A short strand near the end of the target's chain carries a glutamate flanked by an arginine and a serine, and much of this puzzle turns on how a binder treats that charged spot. The target is a bacterial DUF503 domain-containing protein. The binder is a nanobody, which reaches it mainly through its three variable loops, CDR1 to CDR3.

Target: MFFTVVEFELGIPGSKTLKDKRKVVLSVITRLKSRYNIAIAEERKDERAERARFYFVTLNSSERELDSTLSKIEDYLSNLPNAVLLSYQRESMLIEEF
Starting binder: QVQLVESGGGSVQAGGSLRLSCAASGSTSNILLMGWFRQAPGKEREGVAALITKVGVTYYANSVKGRFTVSLDNAKNTVYLQMNSLKPEDTALYYCAAKLSTGDSRYFTMADLYWGQGTQVTVSA

Here is the predicted structure of the unmutated complex.
Amino acid sequence: MFFTVVEFELGIPGSKTLKDKRKVVLSVITRLKSRYNIAIAEERKDERAERARFYFVTLNSSERELDSTLSKIEDYLSNLPNAVLLSYQRESMLIEEF
Amino acid sequence: QVQLVESGGGSVQAGGSLRLSCAASGSTSNILLMGWFRQAPGKEREGVAALITKVGVTYYANSVKGRFTVSLDNAKNTVYLQMNSLKPEDTALYYCAAKLSTGDSRYFTMADLYWGQGTQVTVSA
């Protein structure tokens, strides 16, 4: 069992207000939660309208399943029409008892 | 450097409750994850619950889902484990652990964690 934390950051070109940013944030969170068994949230302390930072966690039974899931999510984020993927970093722990 | 101090362990009858606390001090702004592990005699240390400190996302071992709740007091840098409906199989030494964000590690292990001293939980039938 792999316990994985992913941190990613989006740039949101043309976003001028926190309301503009919130629309993109909610769209991304909703889409990822609908397609993947993950727990995800935005870091709300960042008040920049043009940037959003996210954390998500996932459990995977195998390294192959983990790598496939994380690659699919990264591909989705990299192809967003109204945001730019600025960073995508992962840390995984192999856990026998979670 | 981070130091972790646990409290709240003790003895209780099956069906009872206990609340564990873990206070973090030192370089706490870089903490990515805080969690609880446990070790029963003759067994390996296992994960119980974890919390991502920046966003409040939680995970639980299947054996404790619905009975245990992990929470964080950001102002005190203290994580709690509320343990309800305790069973004899929950008897173990409970450890608080913290993972600092490194930014350049693909994998981490239990050796990469900061650990508290442990607090004993004993549940009698």

Both chains are numbered sequentially from their first residue. The glutamate is the target's E91. In the starting model the binder's K99 forms a salt bridge with it, and T102 and G103 hydrogen-bond to it. Nearby, the binder's CDR2 lies on a greasy patch that includes the target's V5, Y55 and V57.

Nothing here was measured in a lab: the structures are modelled, and each effect is called from a structure prediction model's own judgement of the interface. Each variant is compared with the parent, the best design so far, and takes its place only if predicted to be better.

### Trial 1: positions 32 and 59

Q: We would like to know whether the variant with L to F at position 32 (CDR1) and Y to P at position 59 (CDR2) should be considered a downgrade from the parent.

A: Yes, a predicted downgrade, so the parent stays. In the parent, L32 packs against the target's V5 and Y55, and Y59 against its F3, V57 and L59. The model places neither new side chain with confidence. Proline has no aromatic ring to cover what Y59 covered, which may be part of the cost.

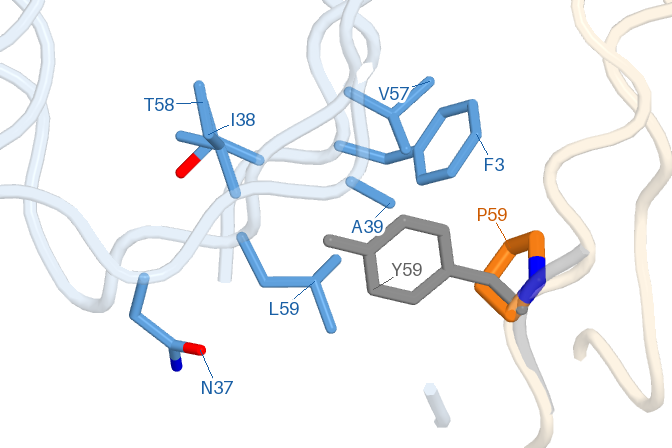
Close-up of Y59P laid onto the earlier design's pose, with the old side chain gray, the new one orange and target residues F3, V57 and L59 among those in blue. These views use one predicted model apiece and draw its polar contacts as dashes; the text goes by what most predictions agree on, which may be fewer bonds.

### Trial 2: positions 55 and 108

Q: Say what V to E at position 55 (CDR2) together with F to P at position 108 (CDR3) does to the interaction with the target.

A: It is predicted to loosen it, and the parent is kept. V55 sits on the target's A41 and Y55. F108 packs on E91, S92 and M93 and pairs backbone to backbone with S92. Neither replacement gets a reliable placement. A likely factor is the glutamate's charge, which suits a greasy contact poorly.

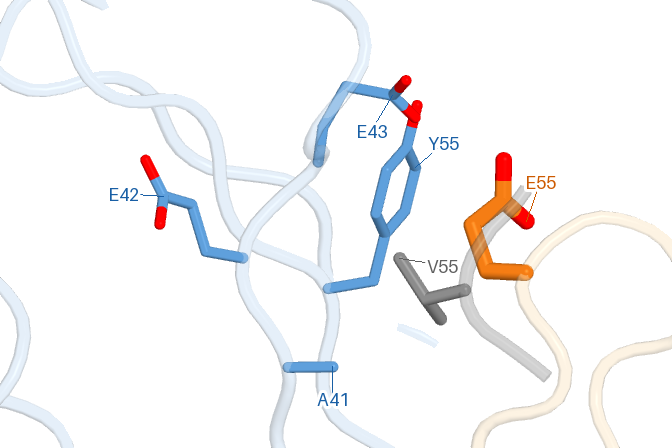
Close-up of V55E, with target residues A41, E42, E43 and Y55.

### Trial 3: positions 105 and 106

Q: Good or bad for binding: S to N at position 105 with R to G at position 106, both in CDR3?

A: Good, by a wide predicted margin, and this variant becomes the parent. S105 had only grazed the target's R90 and E91; N105 packs on Q89 and R90, and its side chain hydrogen-bonds to R90's backbone. R106 had a salt bridge with D67 but also sat close to R90, another positive charge. G106 gives up that salt bridge and pairs through its backbone with both R90 and S92. Relief from the like charges may help, though the two replacements cannot be separated.

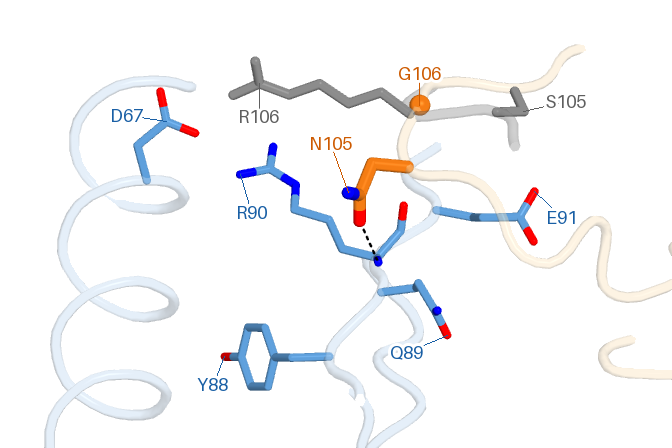
Close-up of S105N and R106G, with target residues D67, Y88, Q89, R90 and E91.

### Trial 4: positions 54 and 55

Q: If K to L at position 54 and V to L at position 55, both in CDR2, went into the binder, would the complex be more or less stable?

A: Far less stable, by prediction; the parent is unchanged. K54 forms a salt bridge with the target's E43 and packs on Y55, while V55 now nestles among A39, I40, Y55 and V57. Neither leucine is placed with confidence. Leucine is uncharged, so it cannot replace the salt bridge, which probably contributes.

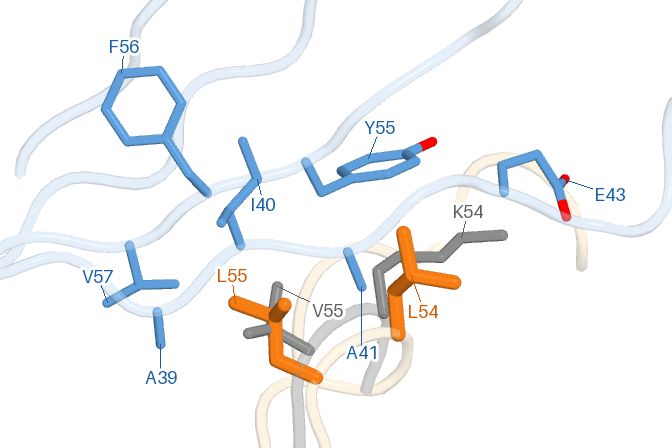
Close-up of K54L and V55L, with target residues including A39, I40, E43, Y55 and V57.

### Trial 5: positions 102 and 108

Q: Is the variant with T to S at position 102 and F to Y at position 108, both in CDR3, a downgrade from the parent?

A: Yes, a predicted downgrade, and it is not carried forward. S102 keeps both hydrogen bonds to the target's E91 but no longer packs on it. Y108 keeps E91, S92 and M93 but loses F3. Tyrosine's added hydroxyl is perhaps less at home beside that greasy ring.

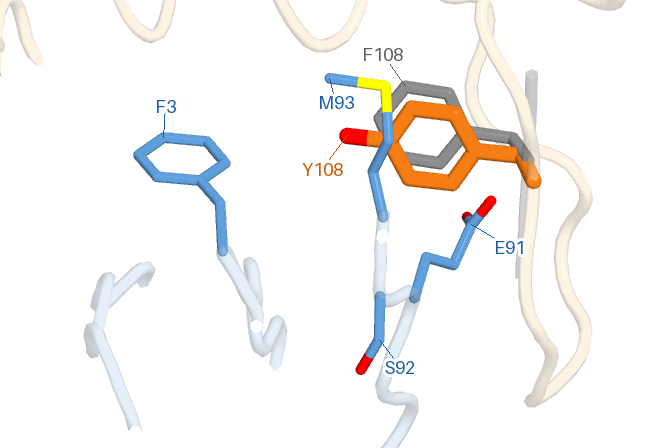
Close-up of F108Y, with target residues F3, E91, S92 and M93.

### Trial 6: positions 100 and 110

Q: Say what L to Q at position 100 and M to R at position 110, both in CDR3, does to the interaction.

A: It is predicted to tighten it, and the variant becomes the parent. Position 100 only brushes the target's E91 before and after. At 110, methionine had slight contact with M93 and E97, whereas the arginine's side chain hydrogen-bonds to the backbone of E97 and F98. A long, polar side chain can make such bonds, which plausibly explains the gain.

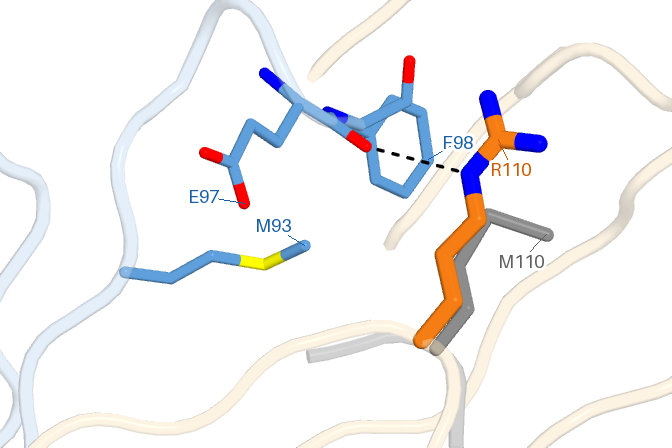
Close-up of M110R, with target residues M93, E97 and F98.

### Trial 7: positions 106 and 110

Q: Good or bad for binding: G to R at position 106 with R to M at position 110?

A: Bad, and predicted to be heavily so; the parent stands. R106 regains the salt bridge with the target's D67, but again lies near R90 and loses the backbone pairing with it. M110 merely touches M93, so the bonds to E97 and F98 are gone. Crowding two positive charges together may hurt, but the loss at 110 came with it.

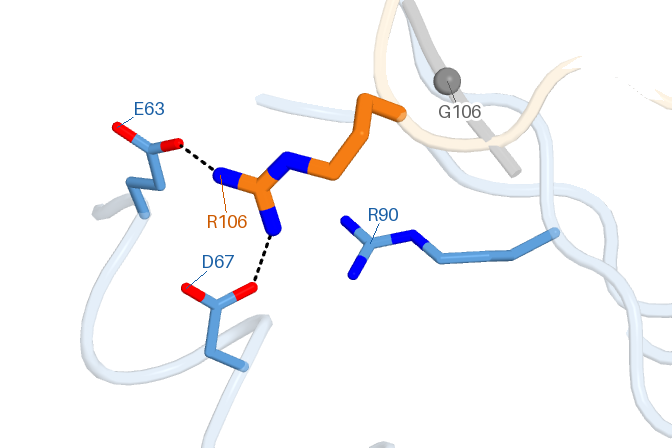
Close-up of G106R, with target residues E63, D67 and R90.

### Trial 8: positions 104 and 107

Q: With D to S at position 104 and Y to W at position 107, both in CDR3, would the complex be more or less stable?

A: More stable, by prediction, and this variant is the new parent. Position 104 stays at the fringe of the target's Q89, R90 and E91. Y107 had packed on F2, E63 and S92 and hydrogen-bonded to E63. W107 loses that bond but extends its packing to M93 and L94. The larger aromatic surface probably more than repays the lost bond.

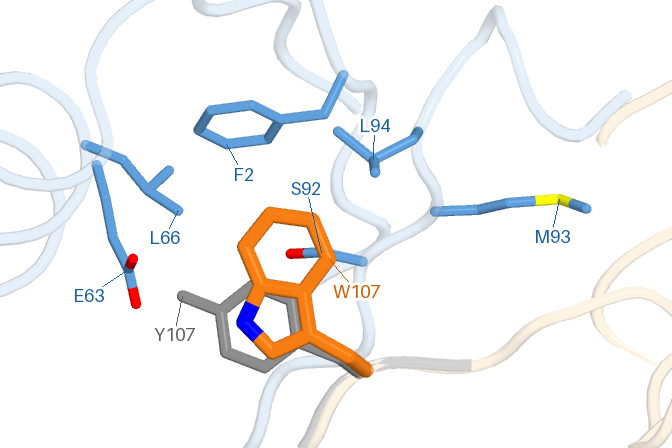
Close-up of Y107W, with target residues F2, E63, L66, S92, M93 and L94.

### Trial 9: positions 106 and 107

Q: Should the variant with G to A at position 106 and W to M at position 107 be considered a downgrade?

A: Yes, a predicted downgrade; the parent remains. A106 keeps the backbone pairing with the target's R90 and S92 and even packs on E91. M107 holds on to F2, S92 and M93 but loses E63 and L94. Methionine's smaller, non-aromatic side chain is the likelier weakness.

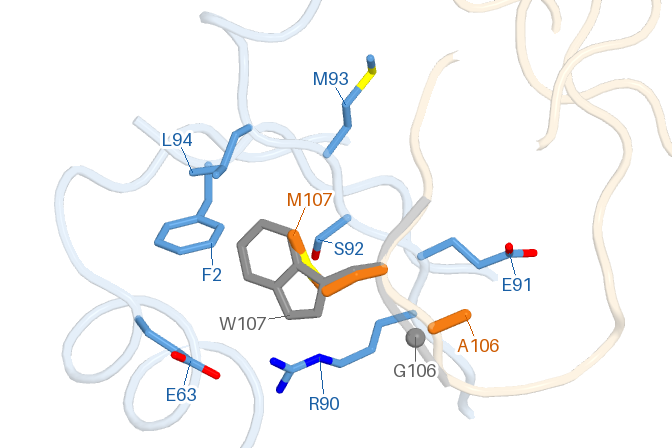
Close-up of G106A and W107M, with target residues including F2, E63, S92, M93 and L94.

### Trial 10: positions 107 and 108

Q: Say what W to K at position 107 and F to L at position 108 does to the interaction.

A: It is predicted to loosen it greatly, so the parent stays. K107 gains a salt bridge with the target's E63 but gives up F2, S92, M93 and L94. L108 loses F3 and keeps its other contacts. One pair of charges seems a poor exchange for so much aromatic packing.

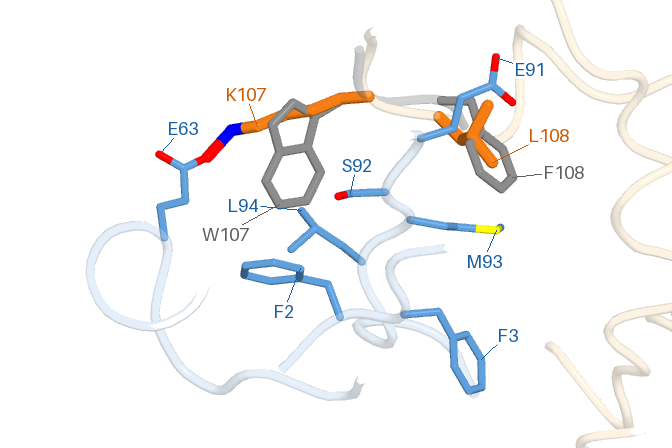
Close-up of W107K and F108L, with target residues including F2, F3, E63, M93 and L94.

### Trial 11: positions 59 and 103

Q: Good or bad for binding: Y to I at position 59 (CDR2) with G to R at position 103 (CDR3)?

A: Bad, by a large predicted margin, and the parent is kept. In the parent, Y59 now packs on the target's I95 and F98. The modelled pose shifts, and I59 lands on F3, V57, T58 and L59 instead. R103 forms a salt bridge with E7 but comes close to the target's R53, a like charge that may count against it.

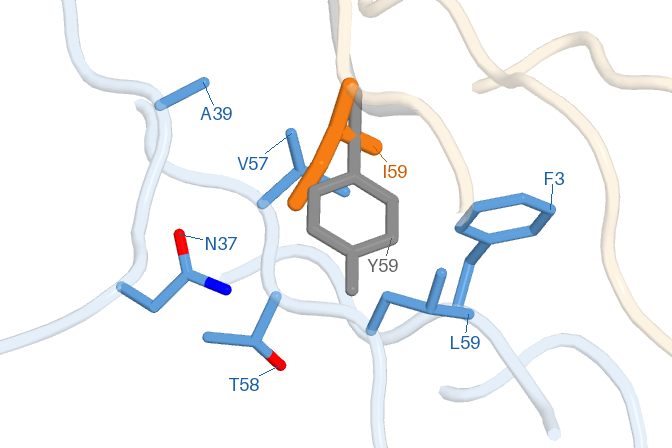
Close-up of Y59I, the old binder laid onto the new pose, with target residues including F3, V57, T58 and L59.

### Trial 12: positions 52 and 59

Q: If I to Y at position 52 and Y to G at position 59, both in CDR2, went in, would the complex be more or less stable?

A: Far less stable, by prediction; the parent holds. I52 packs on the target's F3, V5 and V57; Y52 trades F3 for Y55. G59 has no steady contact, and the pose shifts, costing L33 its hold on F3 and W107 its hold on L94. Glycine has no side chain to cover I95 and F98, a probable part of the loss.

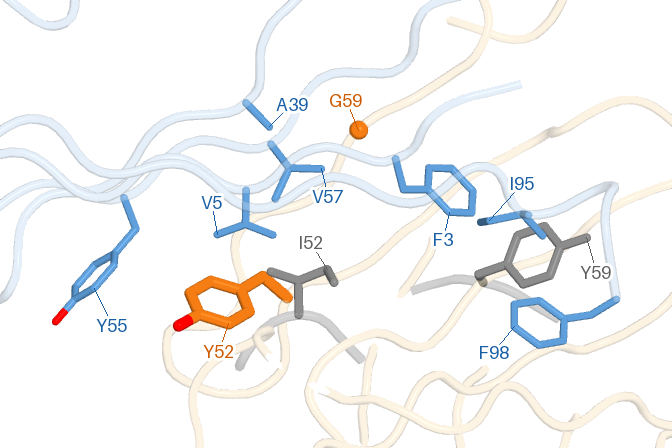
Close-up of I52Y and Y59G, with target residues including F3, V5, Y55, I95 and F98.

### Trial 13: positions 54 and 107

Q: Is the variant with K to R at position 54 and W to Y at position 107 a downgrade?

A: Yes, a predicted downgrade, and the parent stays. R54 keeps both the salt bridge with the target's E43 and the packing on Y55. Y107 recovers the hydrogen bond to E63 but loses M93 and L94. The smaller ring is the likelier reason, since the contacts at 54 are unchanged.

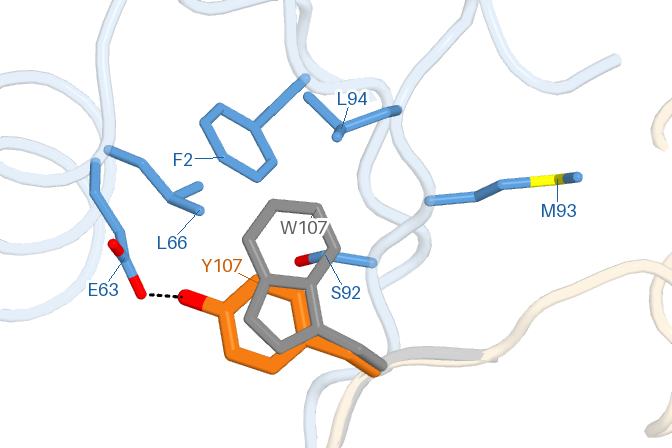
Close-up of W107Y, with target residues F2, E63, L66, S92, M93 and L94.

### Trial 14: positions 99 and 102

Q: Say what K to R at position 99 and T to K at position 102, both in CDR3, does to the interaction.

A: It is predicted to loosen it, and the parent is retained. R99 keeps the salt bridge with the target's E91. K102 keeps its backbone hydrogen bond to E91 but loses the second bond and the packing there. Lysine lacks threonine's hydroxyl, which may matter; its positive charge gains no salt bridge in the model.

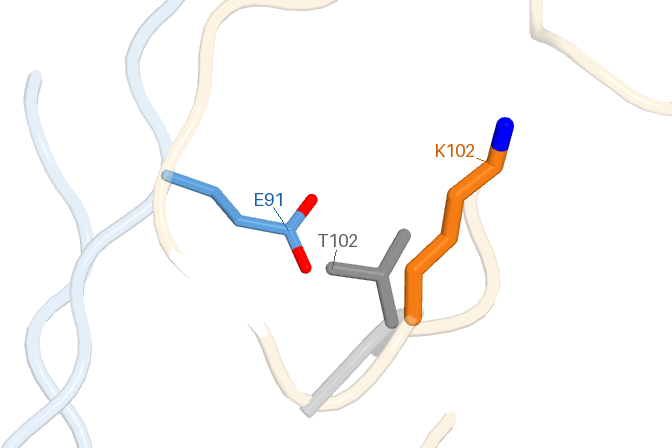
Close-up of T102K, with target residue E91.

### Trial 15: positions 101 and 106

Q: Good or bad for binding: S to R at position 101 with G to R at position 106?

A: Bad, and predicted to be severely so; the parent remains. S101 hydrogen-bonds to the target's E7. R101 turns this into a salt bridge but sits close to R53. R106 keeps its backbone pairing with R90 and S92 and adds packing on E91. The like charge near R53 is one possible cost, but the contacts alone do not explain so large a drop.

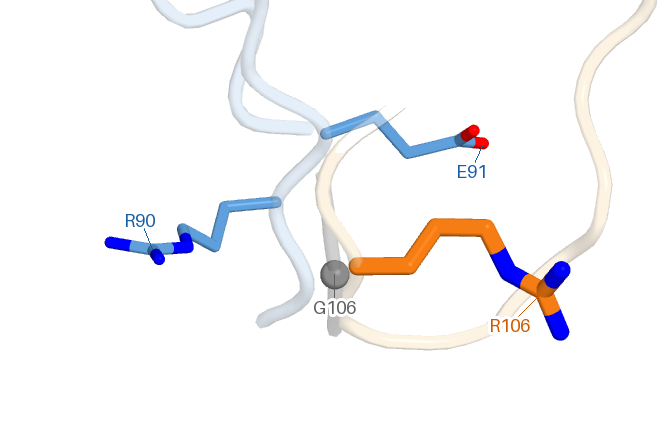
Close-up of G106R, with target residues R90 and E91.

### Trial 16: positions 59 and 105

Q: With Y to L at position 59 and N to G at position 105, would the complex be more or less stable?

A: Far less stable, by prediction, so the parent is kept. The pose shifts: L59 leaves the target's I95 and F98 for F3, V57, T58 and L59. G105 only skims Q89, and T102 loses both hydrogen bonds to E91. Glycine has no side chain to bond R90's backbone as N105 does, a likely share of the damage.

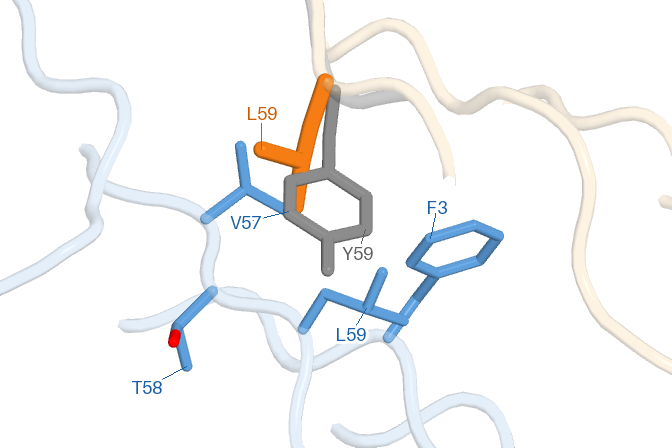
Close-up of Y59L, the old binder laid onto the new pose, with target residues F3, V57, T58 and L59.

### The final design

The best design is the variant from trial 8, which also carries the replacements from trials 3 and 6. It is predicted to be far better than the start.

Final binder: QVQLVESGGGSVQAGGSLRLSCAASGSTSNILLMGWFRQAPGKEREGVAALITKVGVTYYANSVKGRFTVSLDNAKNTVYLQMNSLKPEDTALYYCAAKQSTGSNGWFTRADLYWGQGTQVTVSA

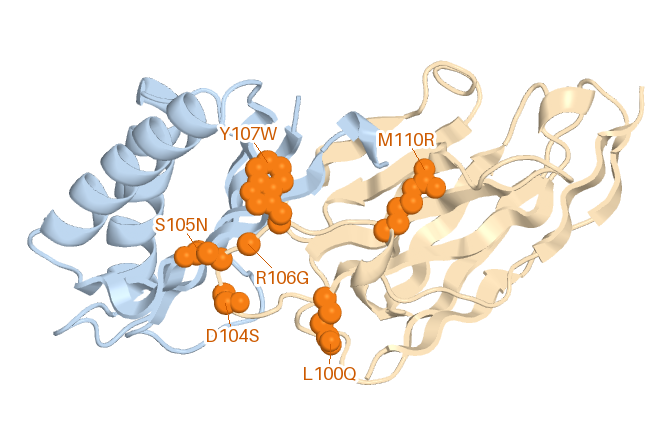
The whole final complex, target pale blue and binder pale orange, with the side chains that differ from the start as orange spheres.

### What this target wants from a binder

Every trial paired two replacements, so these lessons are what the predictions favor, not proven single effects.

CDR3 carries much of the interface, lying along the target's strand from R90 to L94. Position 107 favors a large aromatic: tryptophan spans F2, E63, S92, M93 and L94, and variants with tyrosine, methionine or lysine there all rank lower. Position 108 favors phenylalanine, with proline, tyrosine and leucine all appearing in losing variants. Position 106 seems to want something small that pairs through its backbone. Arginine there appears only in designs ranked far worse than their rivals, while alanine keeps the pairing and was tested only beside a weaker 107.

Around the strand, polar side chains do precise work: N105 on R90's backbone, R110 on the backbone of E97 and F98, and T102 and K99 on E91.

In CDR2, position 59 favors tyrosine over proline, isoleucine, glycine or leucine. Position 55 favors compact, greasy valine, and position 54 a positive charge facing E43.

What to avoid is extra positive charge near the target's R90 or R53, even when it brings a new salt bridge, and trading broad aromatic packing for a single polar contact.